# Redesigning a minibinder against an archaeal glutamine amidotransferase domain

The target was a glutamine amidotransferase domain-containing protein from a Candidatus Lokiarchaeota archaeon.

Target sequence: MPILGICLCHQAIVEAFGEDESMEYVGKAKIGPMHGKESKVFHDQETILKDIPNPLQVIRYHSLSAKSDILPQDLKISATADDGTIMGVRHKQYPIEGLQFHPESIKMKPYGMKILKNFLEL

Starting minibinder: QLSLKEYRERILEIAKEMAKSSDELGILVGARVRQDSSDGEEEGVVYDIARDLKSKLGEAKMEIEIAHTVEELYSIHQKALEEFLNQ

Predicted complex (target, then binder):
């Protein structure tokens, strides 16, 4: 059964696969908090992101983000904002994915629903 | 090596801990669980909402719902986001 984590749960996925328990893999976003701000997200068009425009316009509601310099080895980056923020991760072996943005936002129609449909079809 | 159900529980527990000091919405979608009382299982997509509602104690709340279609899943997500933004 696939797993998808959104926003806080995307961050929890990053922490869950951290190799060193003394390290924090998620911290305050370097660009500061994002409360309803738009960003372009570049992505790999695979799995839950297949047939999704690249770049994708998203709305962000977060103050934390995955640290780009210490991403867990079992995760790959699936999406990145134009400001360098990690916006998506995918486990290299298991069907576990995370997205920092909210596909359910009405401003992401119709692509947010397409992402959720892609997830349900995994 | 953990099962996907065990990974889901671990991720959710980490999200609950992070929610104590975070003002962010989290949604976890995964393992199908039937909540039928007769056999304890119901087909569908189970999701957990790990969110800090900034209630009196700042505790994360977990809600479990079943969605059978993408439209139901999307509607559940939108409701959670709308509630979060109106807090």

Every structure and binding outcome described here came from prediction, and none was measured.

## Candidate 1: S22F/R32W/L85R

In the starting binder, loop residue S22 grazed target L8 and L64, R32 on the first strand lay against target M1, and L85 on the second helix rested on target Y61. With S22F/R32W/L85R, the predicted association deteriorated sharply. No reliable binding arrangement emerged, so the loss could not be traced to particular contacts, and the starting design was kept.

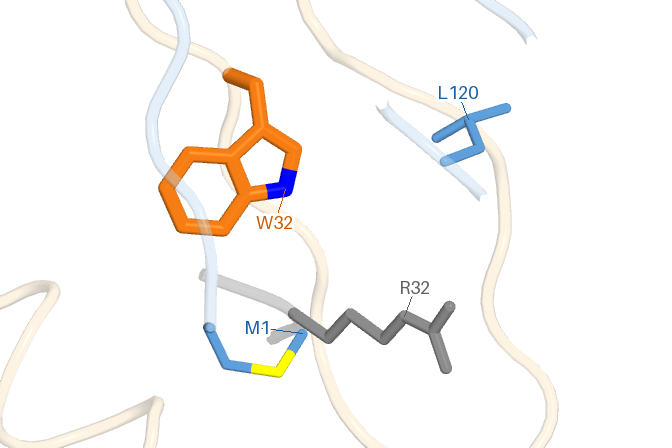
R32W near target M1 and L120, overlaid on the earlier design's pose, with the old side chain gray, the new one orange and target residues blue. These views use one predicted model apiece and draw its polar contacts as dashes; the discussion ignores those that don't recur across predictions.

## Candidate 2: L4M/R10T/L73N

On the binder's first helix, L4 sat among target M1, Y94, P95 and I96, and R10 hydrogen-bonded to the backbone of target A16. On the second helix, L73 touched target L120. The variant's predicted affinity decreased.

M4 shifted to target I3, P95 and I96, while T10 and N73 made no lasting contact. Threonine was probably too short to replace arginine, and polar asparagine a poor partner for a leucine, though their effects could not be separated.

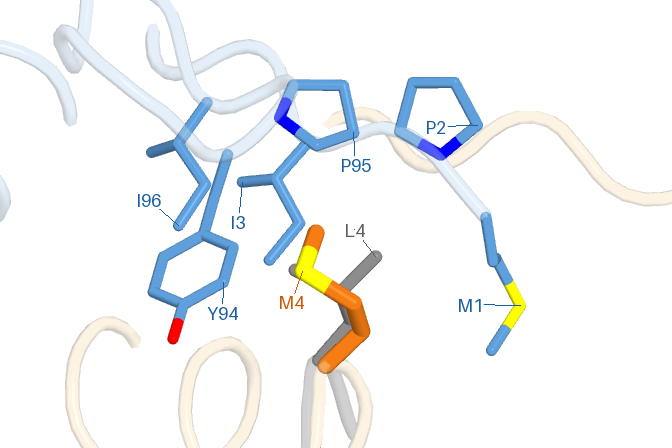
L4M with target M1, I3, Y94, P95 and I96.

## Candidate 3: E24F/E71R/Q78K

Binder E24, in the loop before the first strand, lay against target C7, H62 and L64. It hydrogen-bonded to target Q11 and S63 and to the backbone of S63 and L64. On the second helix, E71 brushed target M113 and Q78 touched target E104. Checked computationally, this candidate looked like a major downgrade.

The complex could not be modelled with confidence. Phenylalanine cannot reproduce glutamate's hydrogen bonds, which made E24F a plausible culprit, although both helix substitutions also added positive charge.

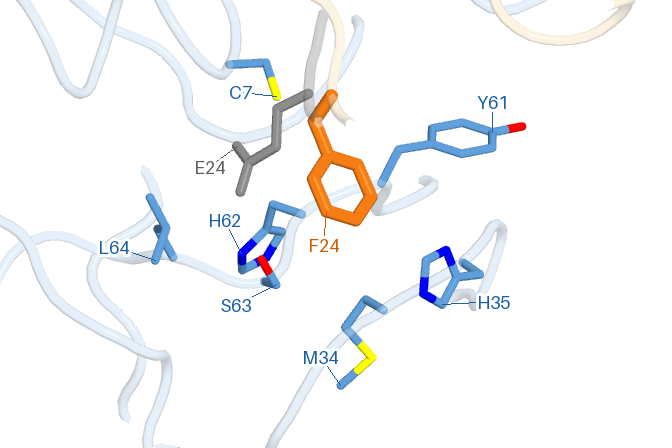
E24F with target C7, Y61, H62, S63 and L64.

## Candidate 4: E42Q/H77M

Binder E42, on the second strand, had no persistent target contact, while H77 on the second helix lay against target E104. Given E42Q/H77M, the variant was expected to far surpass the starting design in binding, and it became the best design so far.

M77 retained the contact with target E104 and also reached L116, while binder Q78 traded its packing against E104 for a hydrogen bond to that residue's backbone. A flexible, nonpolar methionine may have filled this space better than histidine. Q42 still made no regular contact, but removing its charge could also have contributed.

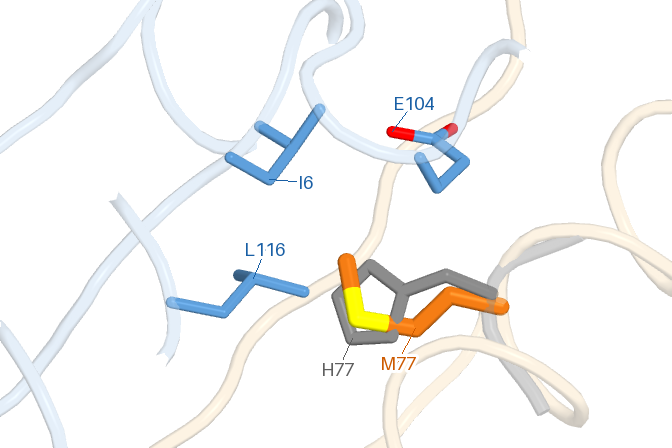
H77M with target I6, E104 and L116.

## Candidate 5: A15M/E24S/V29Y

Binder A15, on the first helix, lightly touched target L8, C9 and A12, and E24 held its hydrogen-bond network around target S63. V29, on the first strand, paired with the backbone of target L4 and contacted F119. The variant was predicted to bind much less tightly than the best design so far.

M15 settled against target C9 and A12, and Y29 kept its contacts while adding target I6. S24, however, only skimmed target L8 and S63, and binder V45 lost target L120. The extra packing apparently could not make up for the missing hydrogen bonds.

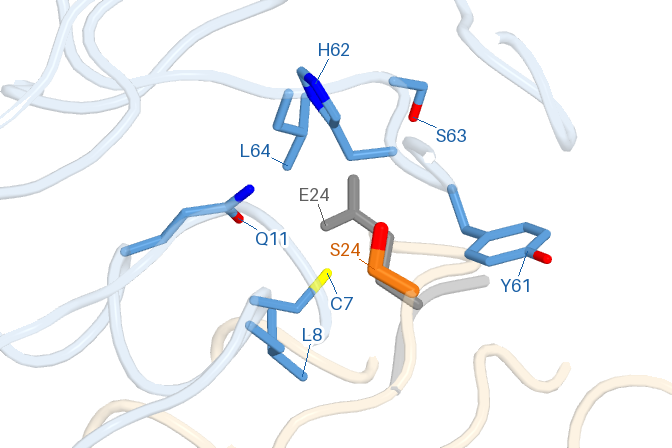
E24S with target C7, L8, Q11, H62, S63 and L64.

## Candidate 6: S22I/I27Q/R32L

Binder S22 made only glancing contact with target L8 and L64. On the first strand, I27 met target I6 through both backbone and side chain, and R32 now hydrogen-bonded to the backbone of target L120 and L122. For this binder, the three substitutions severely hindered predicted binding.

No dependable pose was found. Glutamine put a polar group at a hydrophobic contact, and leucine could not donate arginine's side-chain hydrogen bonds, so either might have mattered, as might the bulkier residue at 22.

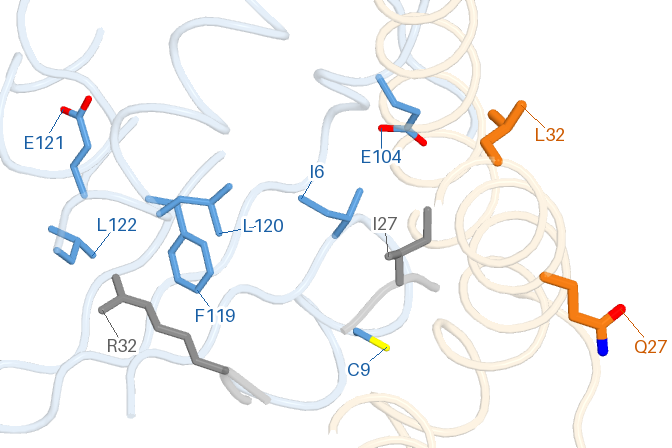
I27Q and R32L near target I6, C9, F119, L120 and L122, overlaid on the earlier design's pose.

## Candidate 7: L4I/L81I

Binder L4 occupied the patch formed by target M1, Y94, P95 and I96, while L81 on the second helix touched target Y61, H102, E104 and S105. With L4I/L81I, the predicted association seemed to hold, and the substitutions were not carried forward.

Binder I4 contacted target I3, Y94 and P95, and I81 kept its partners except S105. Gains and losses elsewhere may have balanced. Both sites appeared to accept a differently branched side chain of the same size.

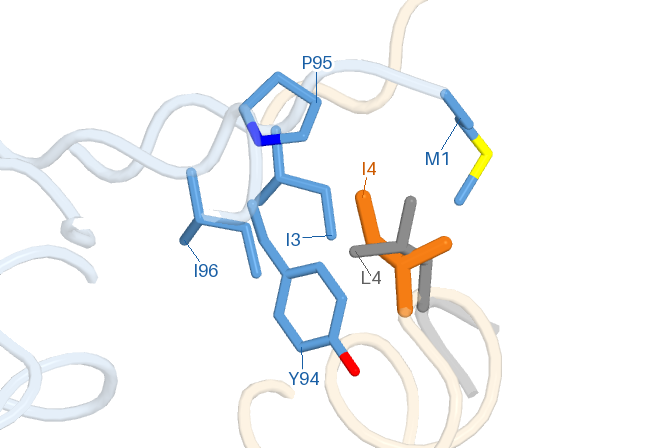
L4I with target M1, I3, Y94, P95 and I96.

## Candidate 8: D23W/R32M/V70F

Binder loop residue D23 had no regular partner, R32 bonded to the backbone of target L120 and L122, and V70 on the second helix nestled among target M113, L116, K117 and L120. The variant's predicted affinity fell steeply.

The model gave no trustworthy placement. Phenylalanine may have overfilled the space around V70, and R32 had again been replaced, but neither explanation was isolated from the added tryptophan.

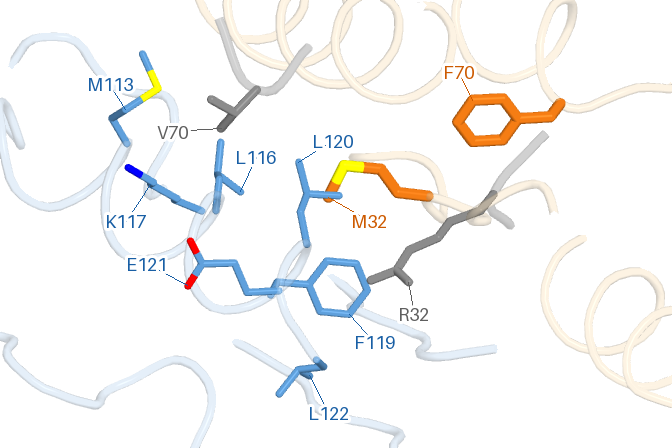
R32M and V70F near target M113, L116, K117, L120 and L122, overlaid on the earlier design's pose.

## Candidate 9: M18R/G44A/Y74W

Binder M18, on the first helix, touched target L8, Q11, A12 and V26. G44 on the second strand had no stable contact, and Y74 on the second helix lay against target E104, K109, M113 and L116. In silico, this candidate looked like a major upgrade, and it became the best design so far, with E42Q/H77M retained.

R18 gave up some packing but stayed against target V26 and formed a salt bridge with E15. W74 kept tyrosine's partners, added target I106 and used its indole to hydrogen-bond to the E104 backbone, a bond that binder Q78 lost. A44 only grazed target L120, while binder L73 gained target L116. The charge pair and the larger ring both offered plausible gains, but the credit belonged to the set.

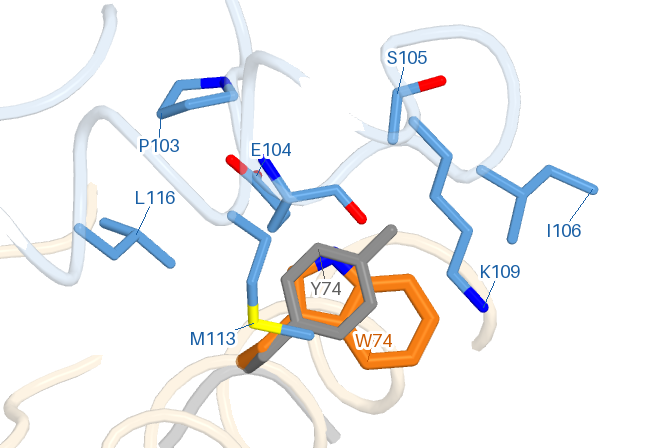
Y74W with target E104, I106, K109, M113 and L116.

## Candidate 10: R8L/L81R

Binder R8, on the first helix, just reached target I3, and L81 lay against target Y61, H102, E104 and S105. Given R8L/L81R, the variant was expected to fall far short of the best design so far in binding.

Binder L8 made firmer contact with target I3, and R81 formed a salt bridge with target E104 but left H102. Binder Q78 lost target I106, and L85 lost target Y61. These mixed changes did not explain so large a drop.

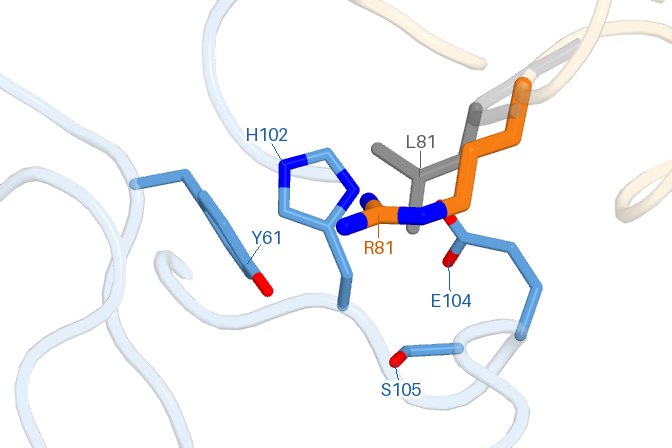
L81R with target Y61, H102, E104 and S105.

## Candidate 11: A15Y/E24A/L85R

Binder A15 sat loosely beside target L8, C9 and A12, E24 bonded to target Q11, S63 and L64, and L85 rested on target Y61. The variant was predicted to bind far more weakly than the best design so far.

Y15 lay against target L8 and C9, and R85 added a hydrogen bond to target Y61. A24 retained only faint contacts with target C7, L8 and Y61. As with serine, losing the glutamate network seemed the likeliest cause, although both candidates also enlarged position 15.

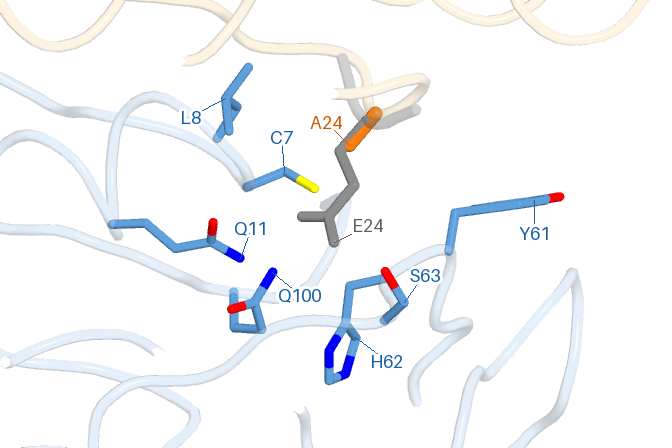
E24A with target C7, L8, Q11, Y61, H62 and S63.

## Candidate 12: L2V/M77Q/L85F

Near the binder's N-terminus, L2 brushed target Y94. M77 touched target E104 and L116, and L85 touched target Y61. For this binder, L2V/M77Q/L85F hindered predicted binding.

Each new residue kept its predecessor's partners, and Q77 even hydrogen-bonded to target E104, though binder L81 lost target Y61. The contacts gave no clear explanation. Placing a polar amide against target L116 may have cost more than the new bond returned.

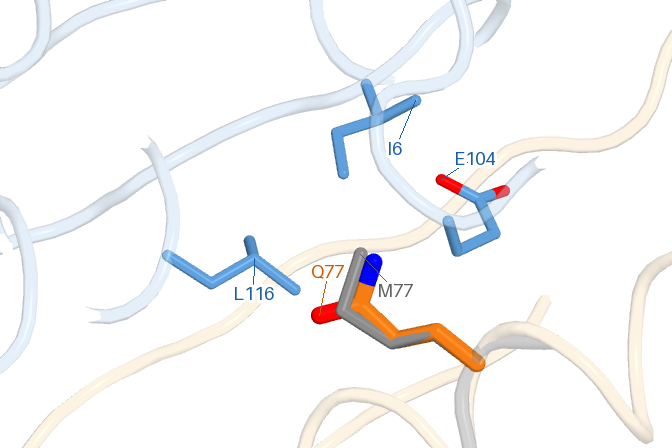
M77Q with target I6, E104 and L116.

## Candidate 13: E65K/L81R

Binder E65, on the third strand, had no consistent target contact, while L81 sat against target Y61, H102, E104 and S105. With E65K/L81R, the predicted association appeared essentially unchanged, and neither substitution was kept.

K65 also stayed clear of the target. R81 retained leucine's partners and hydrogen-bonded to target Y61, while binder L85 lost Y61 and E24 stopped packing against target L64. Arginine could apparently be accommodated at 81, which shifted suspicion in candidate 10 toward R8L or that particular combination.

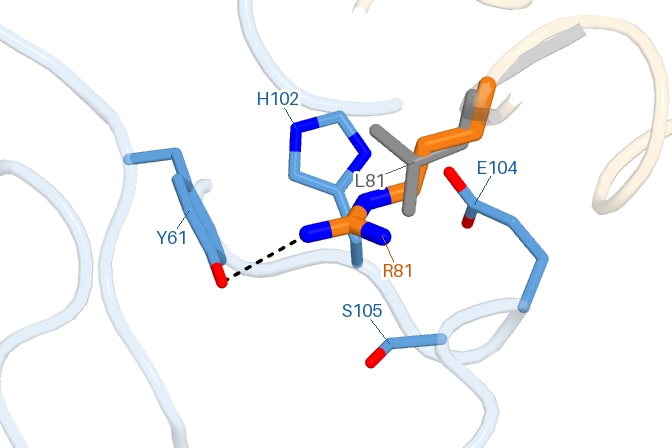
L81R with target Y61, H102, E104 and S105.

## Candidate 14: E24D/M77V

Binder E24 combined its hydrogen bonds with packing against target C7, H62 and L64, and M77 spanned target E104 and L116. The variant's predicted affinity decreased.

D24 preserved the hydrogen bonds but no longer lay against target L64, and V77 did not reach target L116. Binder W74 also lost target I106 and its bond to the E104 backbone. Both replacements were shorter than the originals, suggesting that reach mattered at one or both sites.

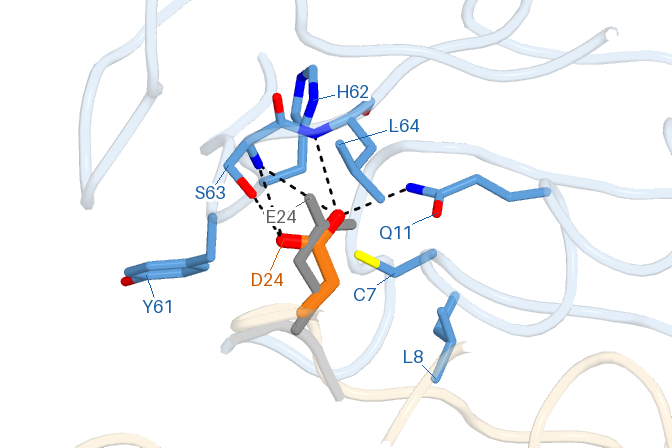
E24D with target C7, Q11, H62, S63 and L64.

## Candidate 15: G30A/I76V/L81R

Binder G30, on the first strand, grazed target P2. I76 on the second helix made no sustained contact, and L81 occupied its site beside target Y61 and H102. Checked computationally, this candidate looked like a wash, and the best design so far stood.

A30 touched target M1, and V76 remained uninvolved. R81 again bonded to target Y61 but did not contact S105, while binder Q78 and L85 lost target I106 and Y61, respectively. The gains probably just offset the losses.

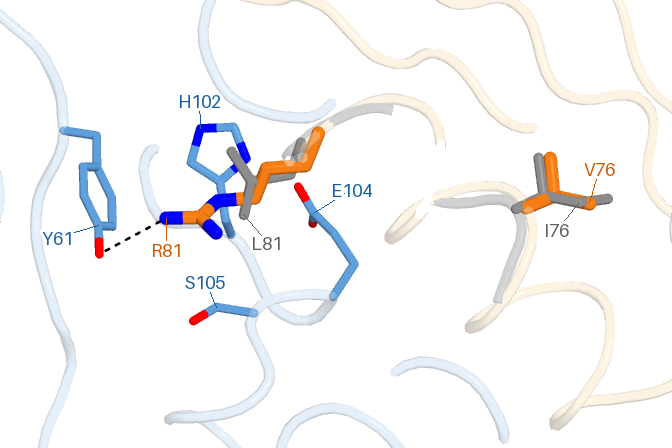
L81R and I76V, with target Y61, H102, E104 and S105.

## Candidate 16: E24M/L25A

In the binder's loop, E24 bonded around target S63, while L25 paired with the backbone of target L8 and leaned on H102. Given E24M/L25A, the variant was expected to fall short of the best design so far in binding.

M24 kept the packing against target C7, H62 and L64 but made none of the hydrogen bonds. A25 kept its backbone pairing but lost target H102. Filling the space at 24 was probably not enough, although the smaller residue at 25 could have shared the blame.

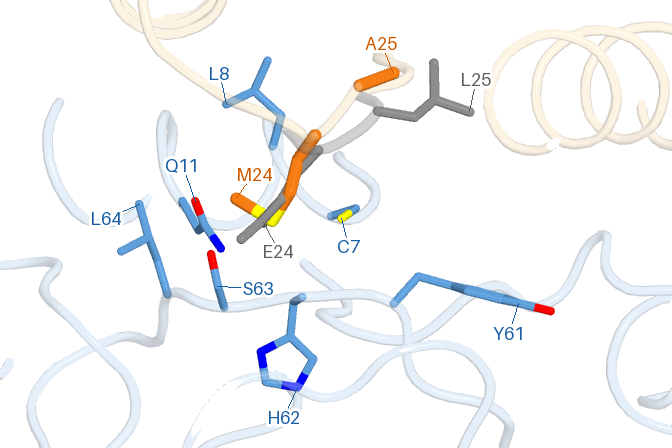
E24M and L25A with target C7, L8, Q11, H62, S63 and L64.

## Candidate 17: T69S/L81R

Binder T69, just before the second helix, skimmed target L120, and L81 contacted target Y61, H102, E104 and S105. The variant was predicted to bind about as well as the best design so far, and it was not adopted.

S69 behaved like threonine, and R81 kept leucine's partners while bonding to target Y61. Arginine's long aliphatic stem could presumably stand in for leucine, but its extra hydrogen bond brought no evident benefit.

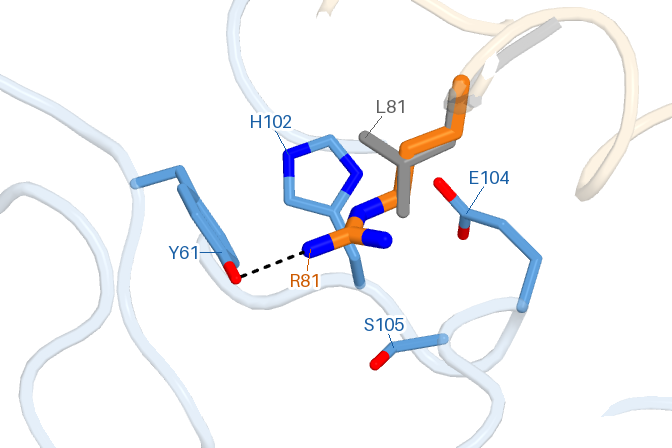
L81R with target Y61, H102, E104 and S105.

## Candidate 18: E24F/G26I/L28W

Binder E24 held its polar site around target S63. On the first strand, G26 lay lightly against target I6, L8 and C9, and L28 touched target I3 and C9. For this binder, E24F/G26I/L28W greatly hindered predicted binding.

No convincing complex was obtained. Besides removing the glutamate, the substitutions added considerable bulk where the binder's strand met the target's, and may have prevented the backbones from pairing.

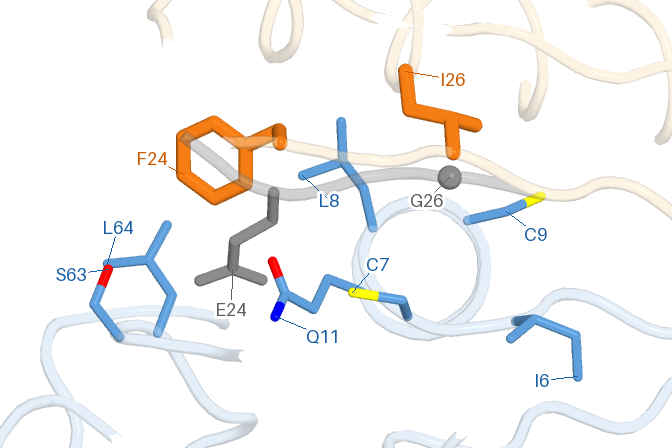
E24F and G26I with target I6, C7, L8, C9, Q11, S63 and L64.

## The final design

The best design overall was candidate 9, carrying M18R/E42Q/G44A/Y74W/H77M. It was predicted to bind far better than the starting design, with a confidently modelled interface.

Final sequence: QLSLKEYRERILEIAKERAKSSDELGILVGARVRQDSSDGEQEAVVYDIARDLKSKLGEAKMEIEIAHTVEELWSIMQKALEEFLNQ

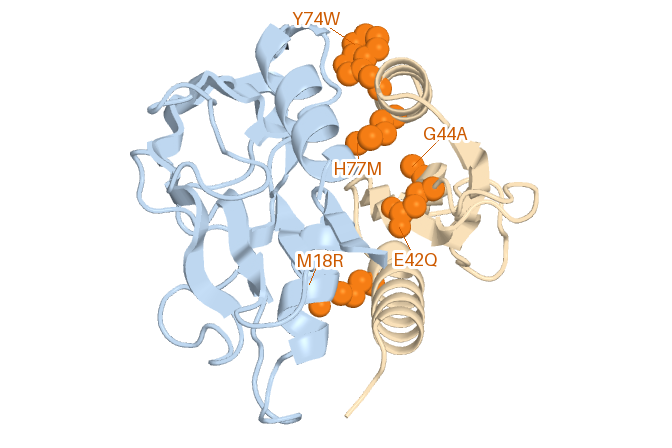
The whole final complex, with the target pale blue, the binder pale orange and the side chains that differ from the start shown as orange spheres.

## What this target wants from a binder

The predictions favored a binder that paired a strand with the target and flanked it with two helices. Binder L25, I27, V29 and A31 bonded backbone to backbone with target L8, I6, L4 and P2, respectively, with hydrophobic side chains at 25, 27, 28 and 29 adding packing. Just ahead of this strand, glutamate was preferred at 24, apparently for both its reach and its hydrogen bonds to target Q11, S63 and L64. Every candidate that replaced it fared worse, though always alongside other substitutions.

On the first helix, the favored design placed nonpolar L4, Y7, I11 and I14 against the target surface running from Y94 and I96 to A12 and A16. Binder R10 bonded to the target A16 backbone, and R18 paired with target E15. On the second helix, V70, L73, W74 and M77 covered the mostly hydrophobic face around target M113, L116 and L120, with W74 also bonding to the target E104 backbone. The predictions favored a large aromatic at 74 and a long nonpolar side chain at 77. Position 81 was more permissive, taking isoleucine or, in most combinations, arginine without gain.

The predictions argued against candidates that replaced E24 or R32, put polar residues at 27, 73 or 77, shortened M77, or added bulk at 15, 22, 26, 28 or 70. Because all these substitutions came in groups, each warning remained an inference.